# Side-chain substitutions in a minibinder against a staphylococcal NAD-binding protein

A lysine projects from one helix of the target, an NAD-binding protein from Staphylococcus, toward a pair of aspartates on a 93-residue minibinder. The target sequence used here may represent just one domain of the protein.

Target: MSVGEVGSGSVVKLANQIIVNTNIAALSEAVVLAKKFNIDLEAMYQAIKGGLAGSTVMDAKFPKMIAEDYQPGGTLNINLKDLKNVTSTADTVGLTLPVANQIKEIYKSEVAQGNGLNDHSGIIKYFENINNM

Starting binder: MSEEEKKIEKGLEIFFDVVHDYIDKVIEAESEEEIKKYIKESVDIMKEKGVSKELIYEAVDKYGIPKMSDTRPGIKDENILYLANDIMKELLQ

Backbone model:
């Protein structure tokens, strides 16, 4: 579905980034919950990856969170850049995107801590830090 | 952090930023000639921003364009990304 006369391929990339970055943040928060209850994270991953919670994002990022290996493929700096582009584009057409805005602030906070070169999965550190873990 | 470490960190920030922008162009390239053009442009921009040839080579070798593209699910022709990676490394040798 096109957004008027705006470049349709560009908007599709922005929509993709809403979903990808929201999924990573949601996964990160879920992993923090599981950690607090001392859940076996590998067992959790195997249990949920085949259901509606499962995604290509989960398969790419959950193992990195388990391993605590935040060496990038893609960086938090790039997530934040993409989310800023999403929200600025929405502003130009008067569209309110509450999920994207909230996720953008989470990524912005973690980048401000000096962790912008960490992999996308490193956003879990934001959730750990606000919970003193 | 040492001055050298700060310079390397800034260089890597530029590397990831520039290369991520160019991955979109590489994926849509219609020929190897276009891929070479985009990769050369990306290297030129990084050099203009102060990133050394050596750091660019080390970064592309360590991180890799195919792995940097994992945020774009549904890329069906990963061979183009491996070709782009090889072109960048060859250009910098």
């Amino acid at each position: 579905m096109s957004v008027g006369e705006v470049g349709s391929g560009s908007v599709v990339k922005l929509a993709n980034q809403i979903i990808v970055n929201t999924n990573i943040a949601a996964l990160s928060e879920a992993v923090v919950l599981a950690k607090k209850f001392n859940i076996d994270l590998e067992a959790m991953y195997q249990a949920i990856k085949g259901g509606l919670a499962g995604s290509t994002v989960m398969d790419a990022k959950f193992p990195k969170m388990i391993a605590e290996d935040y060496q990038p493929g893609g960086t938090l700096n790039i997530n934040l850049k993409d989310l800023k582009n999403v929200t600025s584009t929405a502003d130009t057409v008067g569209l309110t995107l509450p999920v994207a805005n909230q996720i953008k602030e989470i990524y912005k906070s973690e980048v401000a801590q000096g962790n912008g070169l960490n992999d996308h999965s490193g956003i879990i550190k934001y959730f750990e830090n606000i919970n003193n873990m | 952090m040492s001055e050298e470490e700060k310079k390397i960190e800034k260089g890597l920030e530029i590397f990831f930023d520039v290369v991520h922008d160019y991955i979109d162009k590489v994926i849509e390239a219609e020929s190897e000639e276009e891929i070479k053009k985009y990769i050369k442009e990306s290297v030129d921009i990084m050099k203009e921003k102060g990133v050394s040839k050596e750091l660019i080579y080390e970064a592309v070798d360590k991180y890799g364009i195919p792995k940097m593209s994992d945020t774009r699910p549904g890329i069906k022709d990963e061979n183009i990304l491996y070709l782009a990676n090889d072109i960048m490394k060859e250009l910098l040798q």

This lysine, K81, forms salt bridges with D17 and D21 on the binder's first helix. The same helix meets the target's K13 and I78 and a loop surface comprising P72, T75 and L117. The binder's fourth helix and the following loop reach the target's N16, K61 and H120.

Every structure and every shift in binding described here comes from computation, with no experimental confirmation. Substitutions always refer to the binder, and each mutant is made from, and compared with, the best design so far, called the baseline.

## 1. D17P and R72K

Combining D17P with R72K is predicted to be deleterious. The model cannot place this mutant reliably, so its contacts are unknown. In the baseline, D17 pairs with the target's K81, while the loop residue R72 lies against the similarly charged target K13. Proline removes the acid and may distort the first helix, probably a greater disturbance than exchanging one basic residue for another.

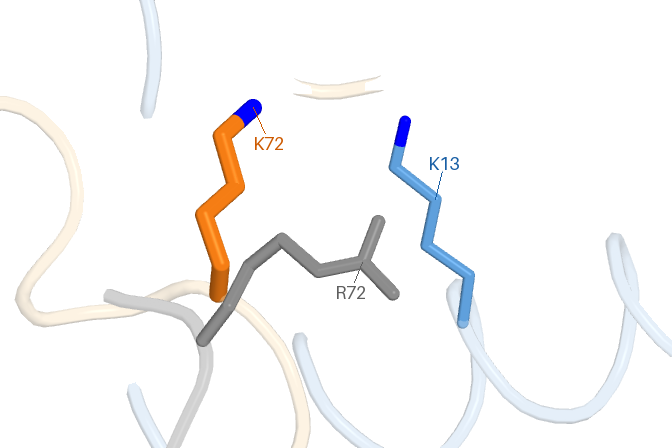
R72K is shown near the target's K13, with the old side chain in gray, the new one in orange and the target in blue. Only one of the repeated predictions is pictured each time, with dashes for its possible hydrogen bonds; some don't hold up in repeat predictions, and the text doesn't count them.

## 2. H20D and R72K

With H20D and R72K, the binder is much more likely to bind, by the model. Aspartate keeps the histidine's contact with the target's I78 and adds a salt bridge to K81, although it also approaches the target's acidic D82. The binder's K72 remains near the target's K13 but no longer rests against it. Extra negative charge around K81 is a plausible explanation, though neither substitution is tested alone. Both enter the baseline.

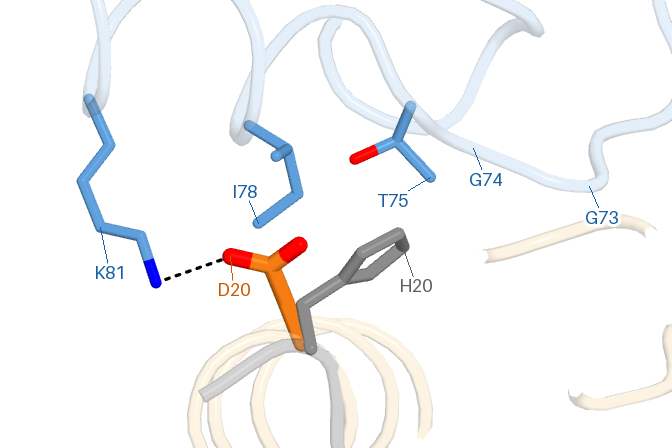
H20D is shown with target residues G73, G74, T75, I78 and K81.

## 3. D17R and M68F

The pair D17R and M68F is predicted to be strongly deleterious, and no dependable complex emerges. Arginine puts a positive charge where aspartate paired with the target's K81. In the fourth helix, a rigid ring replaces the flexible methionine that lay against the target's G73. Repulsion or crowding could each contribute.

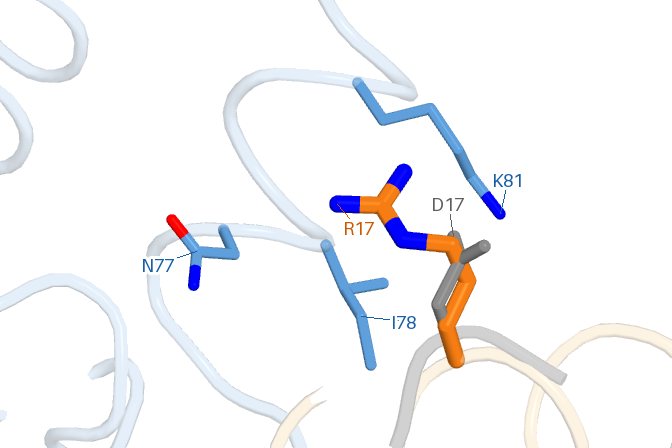
D17R is shown with target residues N77, I78 and K81.

## 4. E13S, D21Q, Y63S and D70W

A mutant carrying E13S, D21Q, Y63S and D70W is far less likely to bind, by the model, and its position on the target is uncertain. It gives up the acids that paired with the target's K81 (binder D21) and K61 (binder D70). The serines also shorten side chains that covered the target's L117 and P72. With so much removed together, the loss cannot be traced to one position.

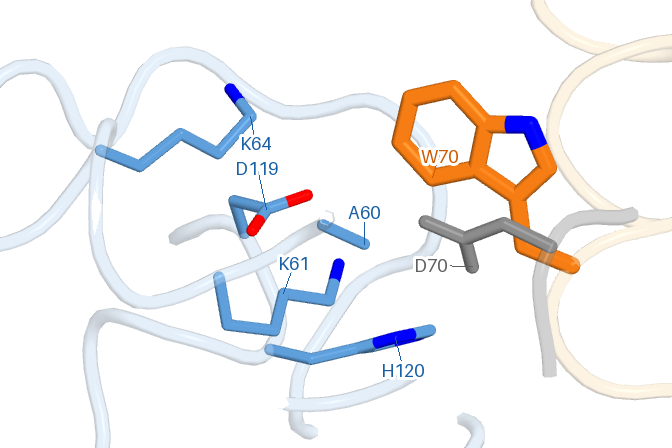
D70W is shown with target residues A60, K61, K64, D119 and H120.

## 5. D17Y and K67L

Introducing D17Y and K67L is predicted to be highly deleterious. Tyrosine spreads over the target's N77, I78 and K81 but cannot form the aspartate's salt bridge. Leucine sits more closely against the target's G73 than lysine did, and the binder's D70 gains a hydrogen bond to the backbone of target G74.

Meanwhile, the binder's M68 leaves G73, and its T71 loses both a backbone hydrogen bond to target N16 and contact with target V20. The added packing appears not to compensate for the lost polar interactions.

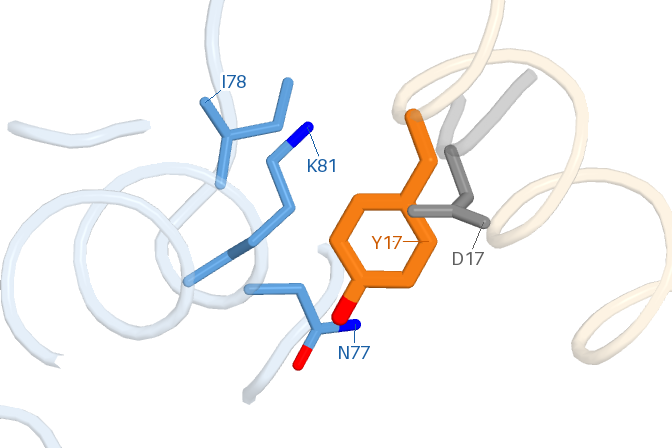
D17Y is shown with target residues N77, I78 and K81.

## 6. E13A, D21V, D24S and D70E

Together, E13A, D21V, D24S and D70E leave the design much less likely to bind, by the model. The new residues in the first helix only graze the target's L117, K81 and K13, respectively, and the salt bridges from positions 21 and 24 disappear. The binder's E28 pairs with target K13 instead, and its K72 moves away from that lysine. E70 preserves the bridge to target K61, though near the acidic target D119. The depleted first helix is the likelier source of the loss.

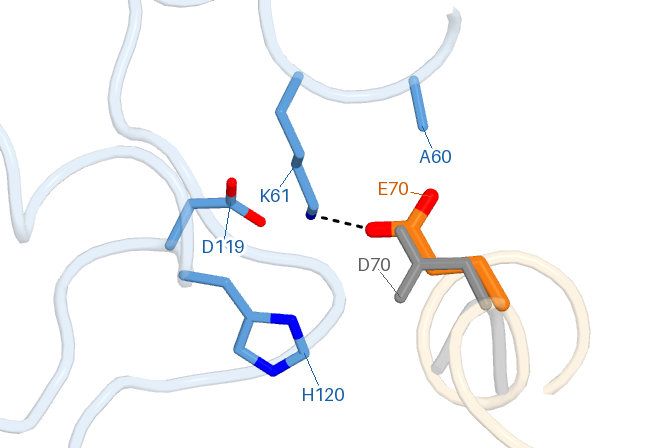
D70E is shown with target residues A60, K61, D119 and H120.

## 7. E9Q and K67R

The combination of E9Q and K67R is predicted to be neutral. Glutamine, near the start of the first helix, lies somewhat closer to the target's L117 than glutamate did. Arginine, like lysine, only brushes the target's G73 and G74. Neither original residue formed a salt bridge with the target, which may explain the tolerance. The baseline is retained.

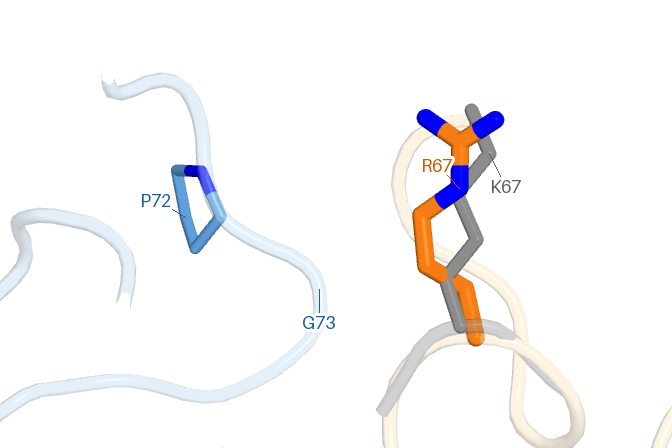
K67R is shown with target residues P72 and G73.

## 8. D24E and Y63F

The model rates the mutant with D24E and Y63F as less likely to bind. Glutamate maintains the salt bridge to the target's K13, and phenylalanine, in the third helix, still rests on the target's P72. The contacts do not explain the decline, although the longer acid or the missing hydroxyl could matter.

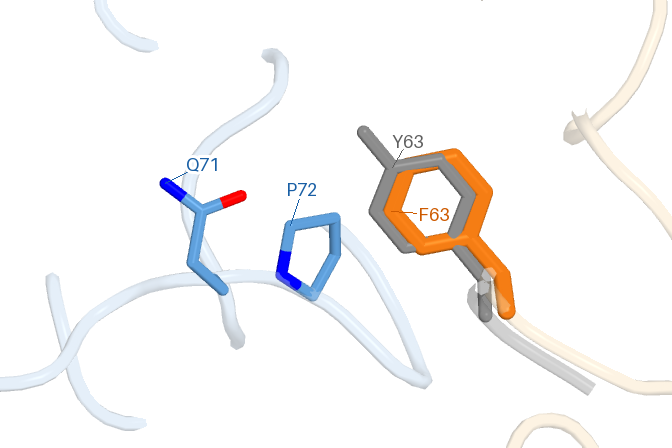
Y63F is shown with target residues Q71 and P72.

## 9. I23A, E41K, T71V and P73V

Substituting I23A, E41K, T71V and P73V is predicted to be deleterious. Binder positions 23 and 41 make no lasting contact with the target. In the loop, T71 formed backbone hydrogen bonds to the target's N16 and Q17 and touched its V20 and H120; valine keeps only the H120 contact. The binder's V73 preserves proline's contacts with target K13 and N16, while its E28 pairs with K13 and its K72 withdraws.

Valine resembles threonine in shape, so the lost bonds may reflect a shifted loop, whether through the missing hydroxyl or the removal of proline.

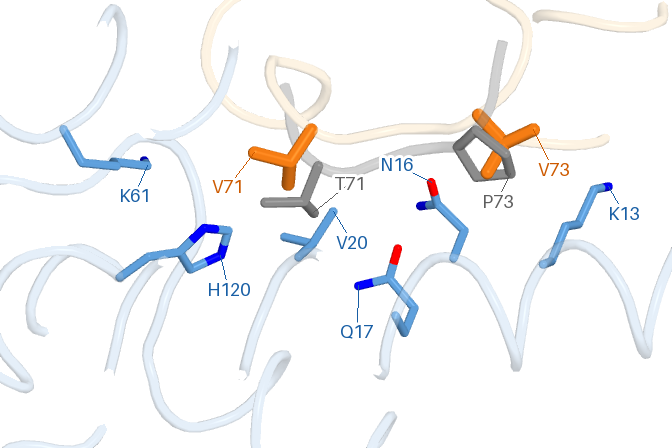
T71V and P73V are shown with target residues K13, N16, Q17, V20, K61 and H120.

## 10. E13Q and F16N

E13Q with F16N makes the design less likely to bind, by the model. The binder's F16 spanned the target's P72, T75 and L117, whereas asparagine engages only T75, to which it hydrogen-bonds. Glutamine at position 13 merely skims the target's N77 and L117. Although the binder's Y63 and K67 gain contacts around the target's G73, the result suggests that this largely nonpolar patch favors broad coverage over a small polar partner.

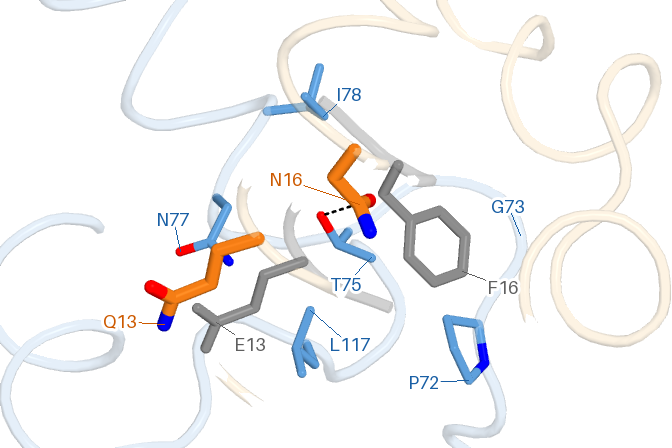
F16N and E13Q are shown with target residues P72, G73, T75, N77, I78 and L117.

## 11. D24W and M68E

A strongly deleterious effect is predicted for D24W with M68E, which yields no trustworthy binding arrangement. Tryptophan replaces the acid paired with the target's K13 with a bulky, uncharged ring. Glutamate brings a charge beside the target's G73, where the glycine loop offers no positive side chain to balance it. Either could be costly.

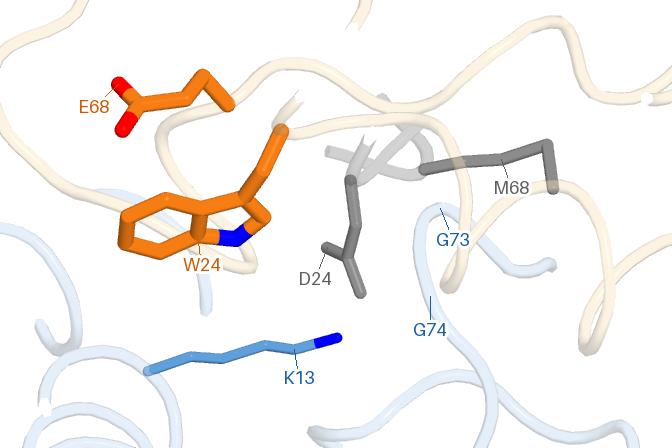
D24W and M68E are shown with target residues K13, G73 and G74.

## 12. E9R, L12M, D20M and T71S

With E9R, L12M, D20M and T71S, binding becomes far less likely, by the model, and the complex is poorly defined. The binder's E9 and L12 made only glancing contact with the target's L117. More substantial interactions are at stake elsewhere: methionine cannot reproduce D20's salt bridge to target K81, and serine lacks the methyl group of T71, which lay against target V20 and H120. These two changes are the more plausible causes.

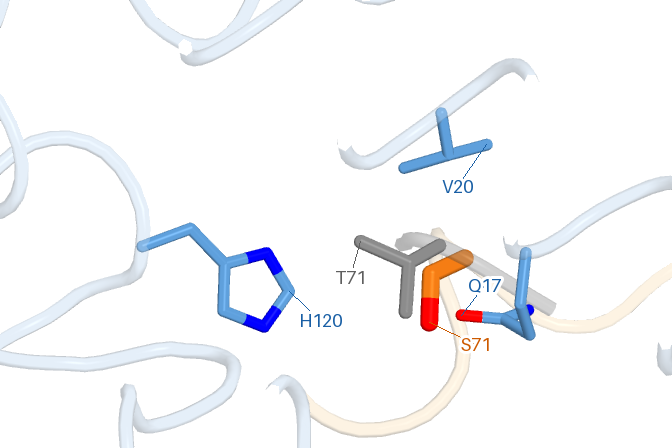
T71S is shown with target residues Q17, V20 and H120.

## 13. I39A and D70E

Pairing I39A with D70E is predicted to be beneficial. Position 39, in the second helix, has no stable target contact. E70 retains the salt bridge to the target's K61 despite approaching its D119, and the binder's K67 takes over from M68 against target G73. The longer acid may let the fourth helix settle differently, but an internal effect of alanine is also possible.

Both substitutions are carried forward. The presence of D70E here supports the inference that mutant 6 suffered from its other substitutions.

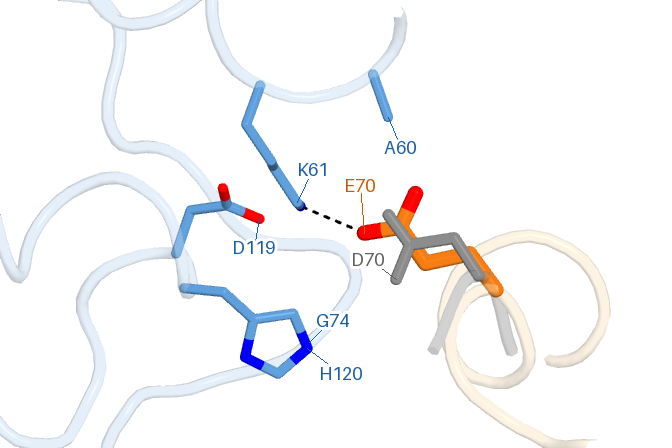
D70E is shown with target residues A60, K61, G74, D119 and H120.

## 14. F15W, I23L, K25L and M68Q

The mutant bearing F15W, I23L, K25L and M68Q is more likely to bind, by the model. Where methionine only grazed the target's G73, glutamine hydrogen-bonds to its backbone. A neutral amide suits a glycine loop, whose main chain is readily accessible. The binder's T71 also regains a backbone hydrogen bond to target Q17.

The three substitutions in the first helix make no persistent target contact but could influence the binder's fold. All four join the baseline.

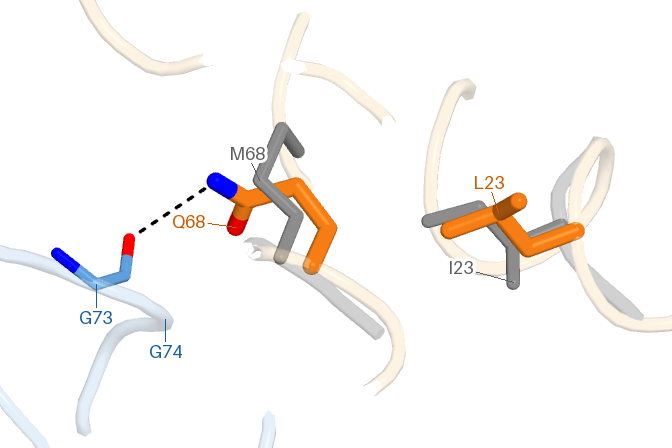
M68Q and I23L are shown with target residues G73 and G74.

## 15. D21E and P73N

D21E combined with P73N is predicted to be markedly deleterious. Glutamate still pairs with the target's K81, but asparagine loses proline's contact with target K13 and scarcely reaches target N16. The binder's T71 also loses its backbone hydrogen bond to N16, D17 loses one to K81, and E9 leaves target L117. Such dispersed losses suggest a shift of the whole binder, perhaps from a loosened loop or the longer acid.

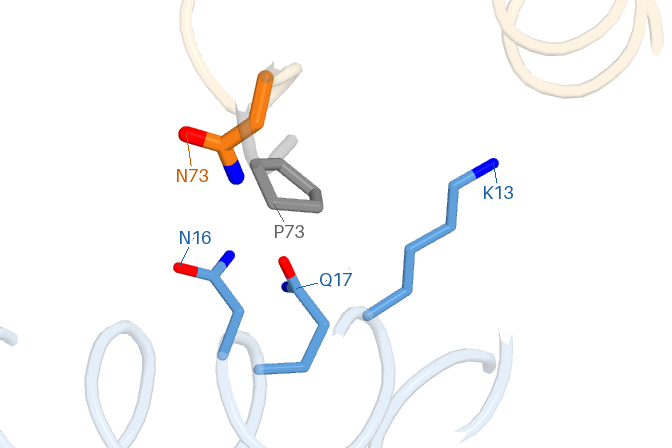
P73N is shown with target residues K13, N16 and Q17.

## 16. E13D and F16A

Shortening two side chains through E13D and F16A makes the design far less likely to bind, by the model, which finds no convincing placement. Both original residues contacted the target's L117, and phenylalanine also covered its P72 and T75. As in mutant 10, coverage of this patch seems important, but the two positions again change together.

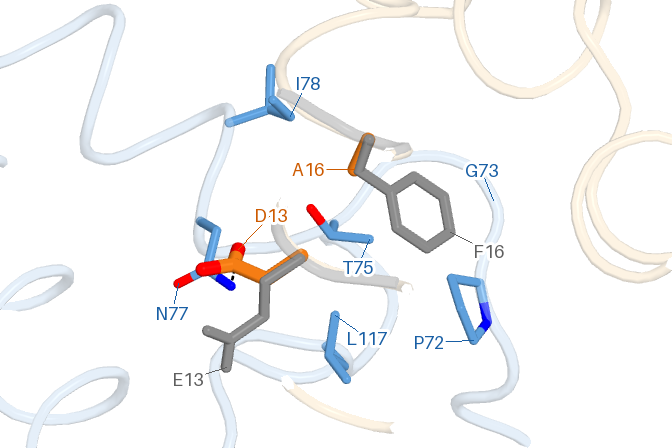
F16A and E13D are shown with target residues P72, G73, T75, N77, I78 and L117.

## 17. E9D and Q68M

The prediction for E9D with Q68M is deleterious. Aspartate keeps the contact with the target's L117. Methionine loses glutamine's hydrogen bond to the target's G73 and only brushes G73 and I78, while the binder's F16 gains contact with I78. This agrees with a useful role for Q68, although E9D may contribute.

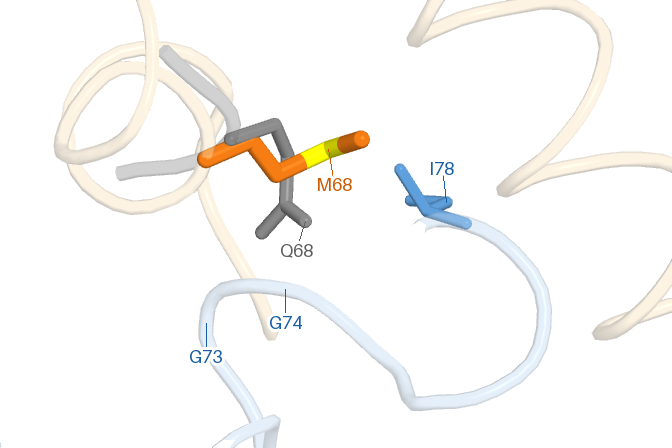
Q68M is shown with target residues G73, G74 and I78.

## The resulting design and the target's preferences

The best design is mutant 14, which differs from the start by F15W, H20D, I23L, K25L, I39A, M68Q, D70E and R72K. Its interface is modelled with confidence, and it is predicted to be much more likely to bind than the starting design.

Final binder: MSEEEKKIEKGLEIWFDVVDDYLDLVIEAESEEEIKKYAKESVDIMKEKGVSKELIYEAVDKYGIPKQSETKPGIKDENILYLANDIMKELLQ

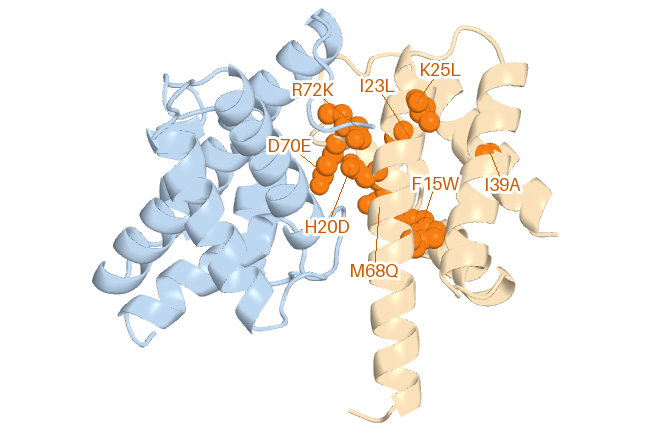
The final complex is shown with the target in pale blue, the binder in pale orange and the side chains that differ from the start as orange spheres.

Because substitutions come in groups, the preferences at individual positions remain inferences. Above all, the predictions favor acids facing the target's lysines: aspartates at binder positions 17, 20 and 21 around K81, aspartate at 24 against K13, and glutamate at 70 against K61.

They also favor a large nonpolar side chain at binder position 16 over the target's P72, T75 and L117, supported by the binder's E13 and Y63. At position 68, a neutral amide suits the backbone of target G73. The binder's T71 and P73 appear to hold its loop against the target helix bearing N16, Q17 and V20.

Conservative changes at binder positions 9 and 67 can be tolerated. The predictions argue against neutralizing or reversing the lysine-facing acids, shrinking the binder's F16, placing a ring or an acid at position 68, or replacing the loop's threonine and proline.